# Mutating a minibinder against a bacterial archease

The target is a bacterial archease domain-containing protein, and the sequence here may cover just one domain of it. The binder is an 87-residue minibinder.

Target sequence: MANKSYEILDHPSDVRVRVFGDTKEELFSNAMRGMNEVLKSVSLKKAVNQRVVVNSFDLNALLVDFLSEVLYLSQVNKEIYTDIKFNKFSDKELEGELIGNTIESFAEDIKAVTYHDLKIEKKDGLYEATILFDI

Starting binder: MVKIEDMNKFQLFLLLQHELRNLRREIEDLSLEEKVERVYKKIKEFEEETGLDIEILSQEGDEIYILVDGERRVLHIDLGSIYKDRR

Predicted starting complex, target first:
Amino acid sequence: MANKSYEILDHPSDVRVRVFGDTKEELFSNAMRGMNEVLKSVSLKKAVNQRVVVNSFDLNALLVDFLSEVLYLSQVNKEIYTDIKFNKFSDKELEGELIGNTIESFAEDIKAVTYHDLKIEKKDGLYEATILFDI
Amino acid sequence: MVKIEDMNKFQLFLLLQHELRNLRREIEDLSLEEKVERVYKKIKEFEEETGLDIEILSQEGDEIYILVDGERRVLHIDLGSIYKDRR
């Protein structure tokens, strides 16, 4: 009882991406681009646009929910988005036009964007956040 | 634009999370207990609509642990409970 023959430990099944921005909007745009790097898509170069509307409890949740909505749109439409033009942006709400391309495939799956330890901070005039993706 | 019947299981899982985020807006004024109840109801409605086999195992904070066709998955949804002290 005191000794174990073996112990199976959880293998890390996540990835963290640290992102920066001079503004909150830029931070969000760069977070989306960082998420695209995790997905590792093969672009087909056919231009696409998608509208996005997100409402959340605060700015930290808004970032997670924004990335979650982008991930959903990317997967169901087989598209990747490299830019966004915001029409509305506050700490609790955003609306914008995603700009991107169709894709052939994703090399990696992201099961979820998590709220885990997410804190958007501003240091020396620069916004910073680290996002944990469940892969 | 993409129809539910054309979605694979992974896409449907992401659609469920999308649907739960939309539901959150409609139930903002409910208690945490009522919000969880509504989320569970939505998950069961989604199961019926899509034919996925979804078992709800537990809820802790912003995580809902489920089985989707026997495979473990975690739904991530902020119902406000974790961030009540944000101010």

The site includes a target helix carrying Asp65, Glu69 and Tyr72, a nearby stretch around Phe57, and a strand running from Lys111 toward Tyr115. All structures and outcomes here are computed predictions, untested by experiment. Each trial mutates the best binder so far, called the reference, and only improvements carry forward.

## Trial 1: Asp62Pro and Ile77Val

Does binding get worse or better with these two loop mutations?

Result: Worse, the prediction says. Position 62 still rests against target Tyr115 and position 77 still grazes it. Binder Phe13 loses contact with target Lys111, but the mutated sites offer no clear explanation.

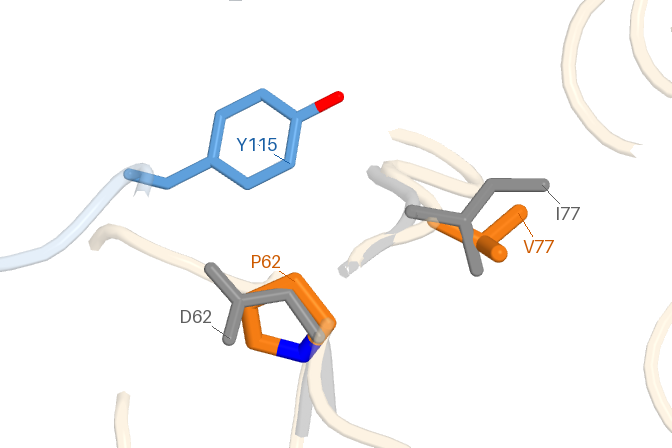
Asp62Pro and Ile77Val near Tyr115, with old side chains gray, new ones orange and target residues blue. The close-ups each come from a single predicted structure, whose polar contacts are dashed; the discussion ignores those that don't recur across predictions.

## Trial 2: Phe13Thr and Arg73Glu

Does this pair weaken or strengthen binding?

Result: It weakens predicted binding. In the first helix, Thr13 hardly reaches target Lys111, which both original residues contacted. In the third strand, Glu73 brings negative charge near target Asp134, and the binder shifts. Lost packing and repulsion may both contribute.

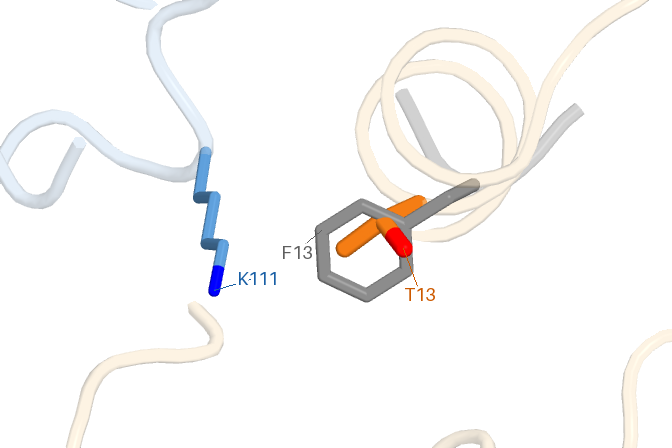
Phe13Thr beside target Lys111.

## Trial 3: Arg86Ala

Is Arg86Ala positive, negative or null for affinity?

Result: Null, as modelled. Shortening this loop residue removes its contact with target Phe57, which apparently contributes little.

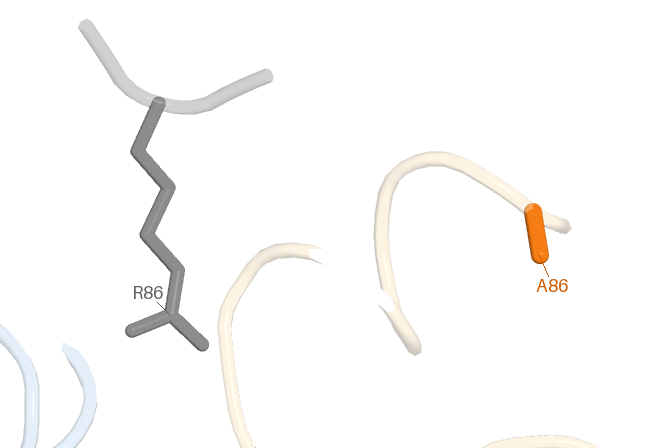
Arg86Ala, with the old binder overlaid on the new pose.

## Trial 4: Asp62Ser

Does the Asp62Ser variant outperform the reference?

Result: No, predicted binding is on par. The smaller loop residue only brushes target Tyr115, while binder Arg24 gains a hydrogen bond to that tyrosine, possibly compensating.

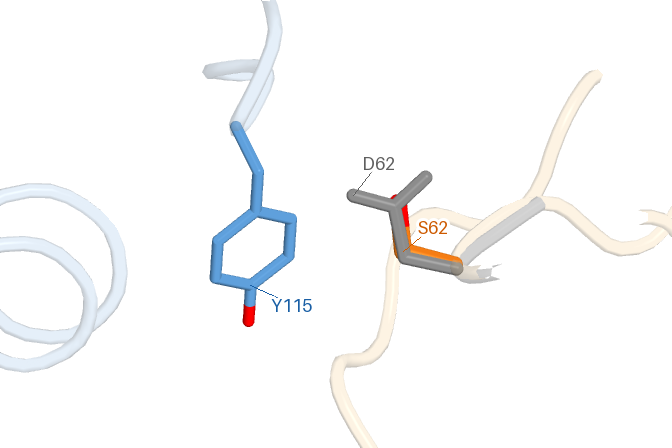
Asp62Ser beside target Tyr115.

## Trial 5: Arg25Lys and Ile77Val

Do these mutations strengthen binding?

Result: No, predicted binding gets weaker. In the first helix, Lys25 still touches target Asn55 but lacks arginine's hydrogen bond to it. Val77 remains marginal to target Tyr115, and binder His76 loses contact with that ring. The contacts do not settle which change matters.

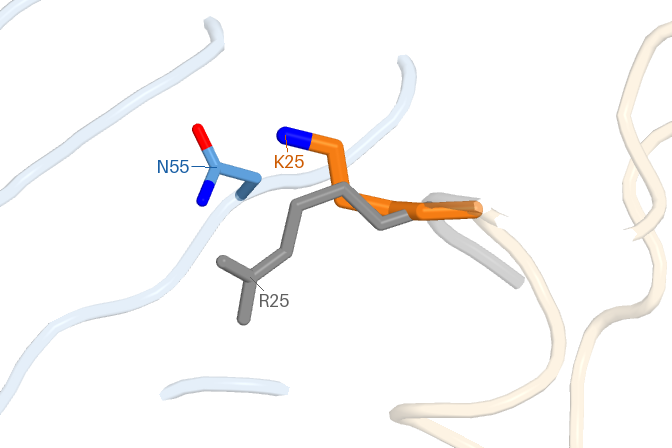
Arg25Lys beside target Asn55.

## Trial 6: Arg21Gln and Arg87Lys

Is binding worse or better with this pair?

Result: Worse, by prediction. Arg21, in the first helix, lies against target Asp65 and Ser68 and forms a salt bridge with Glu69. Shorter, neutral glutamine loses the bridge and most of that packing, and binder Phe10, Leu14 and Gln17 also lose contacts. Loop position 87 has no lasting contact either way, making position 21 the likelier cause.

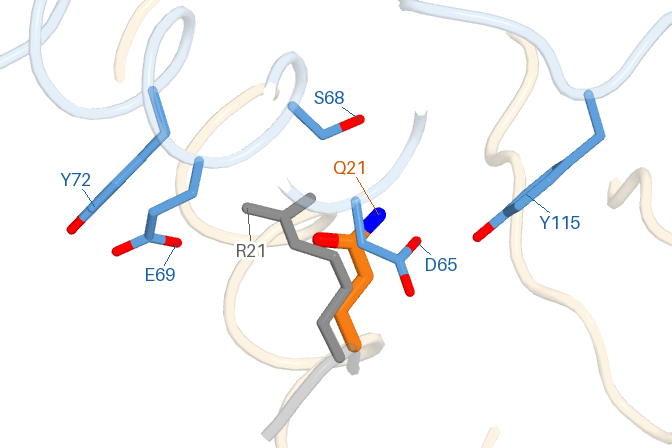
Arg21Gln with target Asp65, Ser68, Glu69, Tyr72 and Tyr115.

## Trial 7: Arg21His and Asp62Thr

Do these substitutions weaken or strengthen binding?

Result: They weaken modelled binding. Thr62 keeps contact with target Tyr115, but His21 loses the bridge to target Glu69, and binder Leu14, Gln17 and Arg25 each lose an interaction. This acidic patch seems to prefer a long, positive side chain.

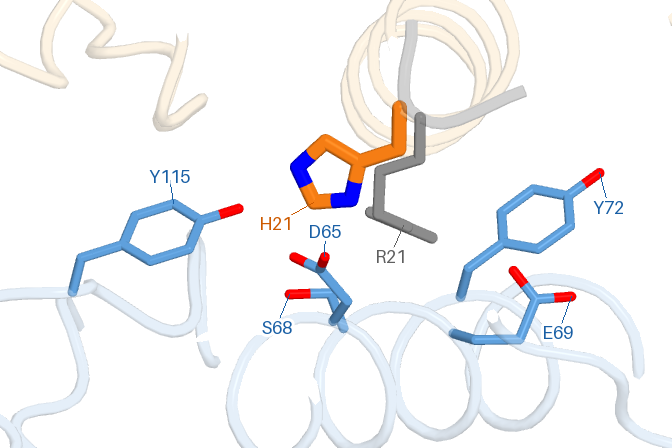
Arg21His with target Asp65, Ser68, Glu69, Tyr72 and Tyr115.

## Trial 8: Leu14Val and Asp62Val

Would you rate this pair positive, negative or null for affinity?

Result: Null, as computed. In the first helix, Val14 retains leucine's contacts with target Leu71 and Gln75 and adds Tyr72, while Val62 stays against target Tyr115. A smaller hydrophobic residue appears adequate at position 14.

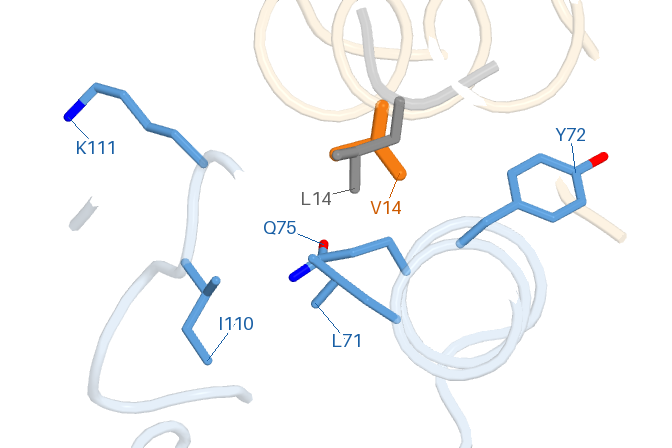
Leu14Val among target Leu71, Tyr72, Gln75, Ile110 and Lys111.

## Trial 9: Arg25Leu and Leu79Arg

Is it fair to say this variant outperforms the reference?

Result: Yes, it is predicted to bind better. Leu25 gives up the hydrogen bond to target Asn55 but nestles against both Asn55 and Phe57, whose ring suits a nonpolar neighbor. Loop residue 79, previously without a stable contact, now reaches target Tyr115.

The binder also shifts, bringing its Glu28 onto target Phe57 and its Val2 into a backbone hydrogen bond with target Val76. Neither mutation can take sole credit, and both enter the new reference.

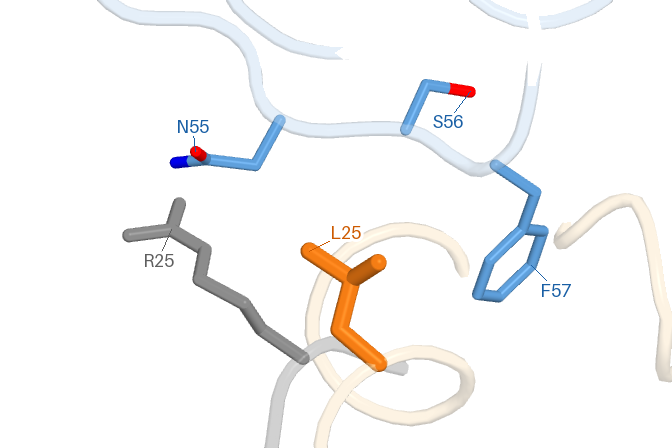
Arg25Leu beside target Asn55, Ser56 and Phe57.

## Trial 10: Leu14Asn and Asp78Ser

Does this combination strengthen binding?

Result: No, binding is expected to weaken. Asn14 keeps target Leu71 and hydrogen-bonds to the Ile110 backbone, but loses Gln75. Binder Leu25 also loses its packing, while loop position 78 skims target Phe57 as before. A polar amide may fit poorly where leucine and valine both serve.

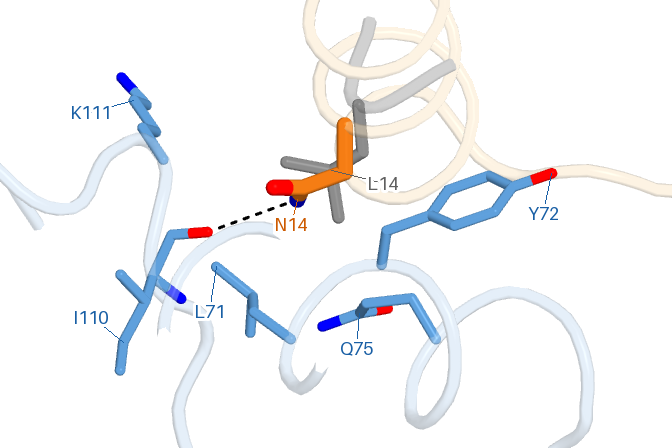
Leu14Asn among target Leu71, Tyr72, Gln75, Ile110 and Lys111.

## Trial 11: His18Arg

Does binding get worse or better with His18Arg?

Result: Better, the prediction says. In the first helix, histidine hydrogen-bonds to target Glu69 and leans on Tyr72. Arginine packs against both and forms a salt bridge with Glu69, so better charge pairing probably explains the gain. His18Arg joins the reference.

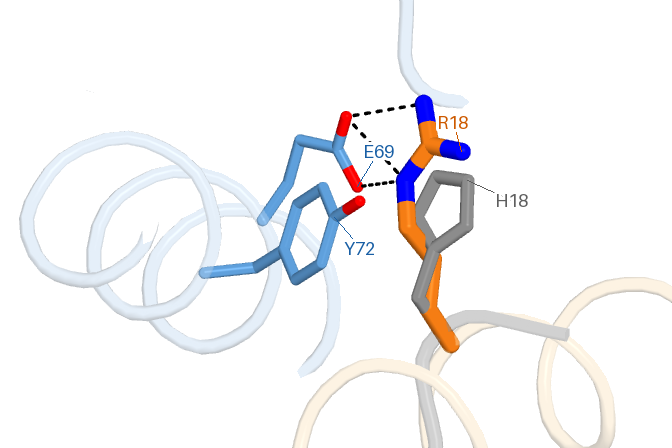
His18Arg beside target Glu69 and Tyr72.

## Trial 12: Ile77Val

Does Ile77Val alone weaken or strengthen binding?

Result: Neither; predicted binding is steady. Neither side chain makes a lasting target contact here. That points toward Asp62Pro and Arg25Lys as the liabilities in trials 1 and 5, though the reference has since changed.

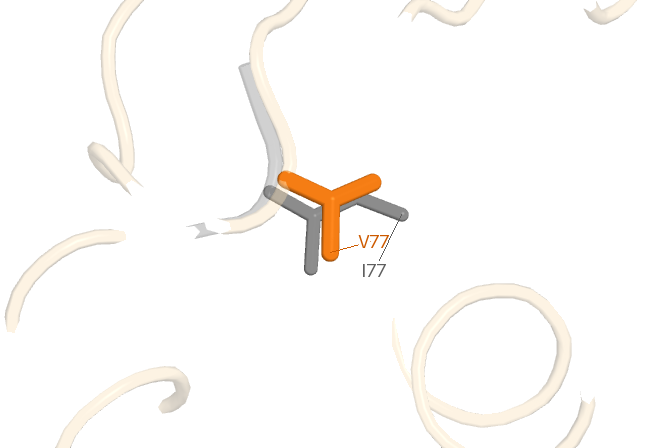
Ile77Val in the binder.

## Trial 13: Lys84Phe

Is Lys84Phe positive, negative or null for affinity?

Result: Strongly negative, as modelled. Lys84, in the fourth strand, forms salt bridges with target Asp14 and Asp134 and hydrogen bonds to the backbones of Ser13 and Ile135. A phenyl ring can do neither, and merely grazes target Ala112. Binder Tyr83 and Arg86 lose contacts too, suggesting that lysine anchors this whole segment.

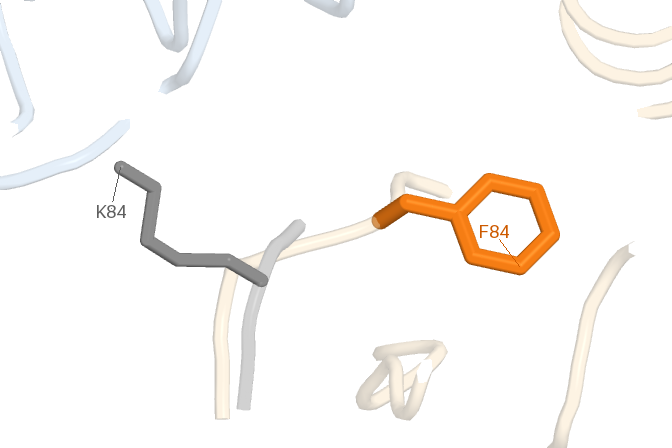
Lys84Phe, with the old binder overlaid on the new pose.

## Trial 14: Arg24Lys

Does the Arg24Lys variant outperform the reference?

Result: No, computed binding is on par. At this helix position, lysine preserves the salt bridge with target Asp65 and the contact with Phe57. The lost hydrogen bond to target Tyr115 seems dispensable.

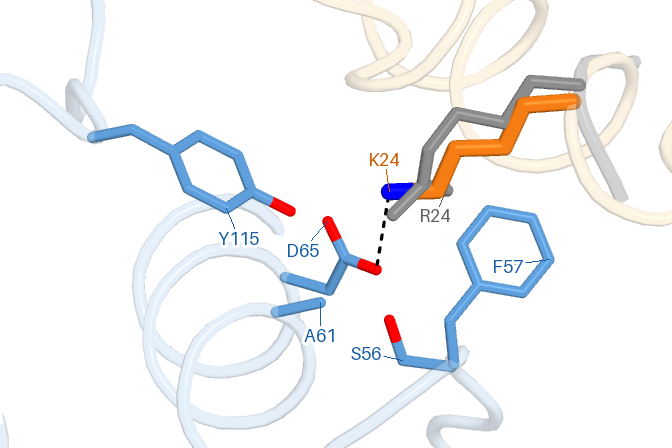
Arg24Lys with target Ser56, Phe57, Ala61, Asp65 and Tyr115.

## Trial 15: Leu25Asn

Does Leu25Asn strengthen binding?

Result: No, predicted binding stays about the same. Packing against target Asn55 and Phe57 gives way to a hydrogen bond with the Asn55 backbone, apparently an even trade.

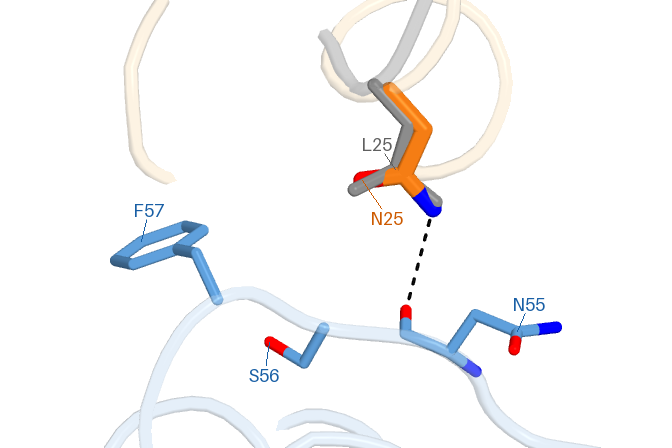
Leu25Asn beside target Asn55, Ser56 and Phe57.

## Trial 16: Glu28Ala and Lys84Phe

Is binding worse or better with these two together?

Result: Worse, by prediction. Loop residue 28 still touches target Phe57 as alanine. Phe84 loses lysine's entire polar network and finds no stable contact, making it the likely cause given trial 13.

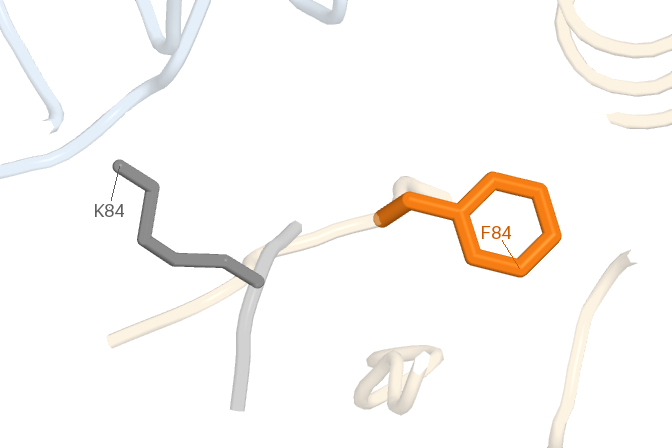
Lys84Phe in the double mutant, with the old binder overlaid on the new pose.

## Trial 17: Met1Ile and Glu28Asp

Do these loop mutations weaken or strengthen binding?

Result: Neither; modelled binding holds steady. Position 1 has no consistent contact before or after, and the shorter Asp28 still reaches target Phe57.

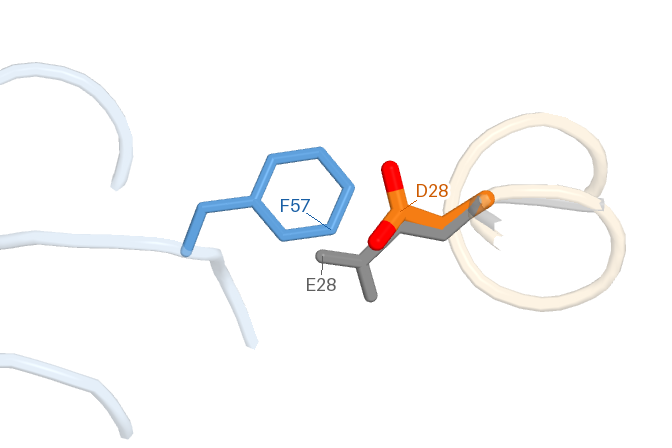
Glu28Asp beside target Phe57.

## Trial 18: Phe10Leu and Val74Ala

Would you rate this pair positive, negative or null for affinity?

Result: Null, as computed. In the first helix, Leu10 keeps target Gln75, Asp109 and Lys111 but loses Ile110. Strand position 74 stays out of the interface. Binder Tyr83 loses its contacts, perhaps offset by new ones from binder Gln11, Arg24 and Ser81.

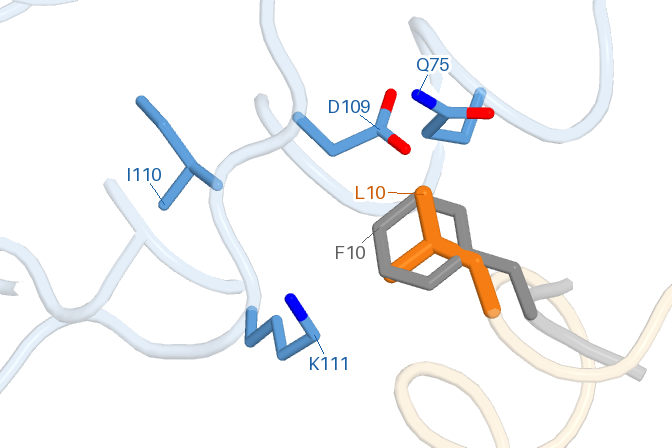
Phe10Leu among target Gln75, Asp109, Ile110 and Lys111.

## The final design

The best design comes from trial 11 and carries His18Arg, Arg25Leu and Leu79Arg. It is predicted to bind better than the start, with a confidently modelled interface.

Final binder: MVKIEDMNKFQLFLLLQRELRNLRLEIEDLSLEEKVERVYKKIKEFEEETGLDIEILSQEGDEIYILVDGERRVLHIDRGSIYKDRR

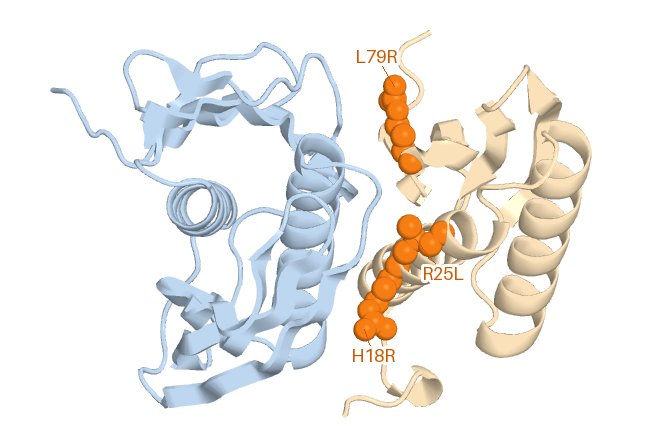
The final complex, with the target pale blue, the binder pale orange and the mutated side chains as orange spheres.

## What this target wants

The predictions favor positive side chains facing two acidic patches. Binder Arg18 and Arg21 pair with target Glu69, while arginine or lysine at binder position 24 meets target Asp65. At the other patch, binder Lys84 engages target Asp14 and Asp134.

They also favor hydrophobic packing along the binder's first helix, with phenylalanine or leucine at 10 and leucine or valine at 14. Leu25 and Arg79 help as a pair, though asparagine serves about equally at 25. Position 28 appears tolerant.

The predictions argue most strongly against replacing binder Lys84 with phenylalanine. On the less direct evidence of paired mutations, they also discourage glutamine or histidine at 21, asparagine at 14, proline at 62, lysine at 25, and Thr13 combined with a glutamate at 73 near target Asp134.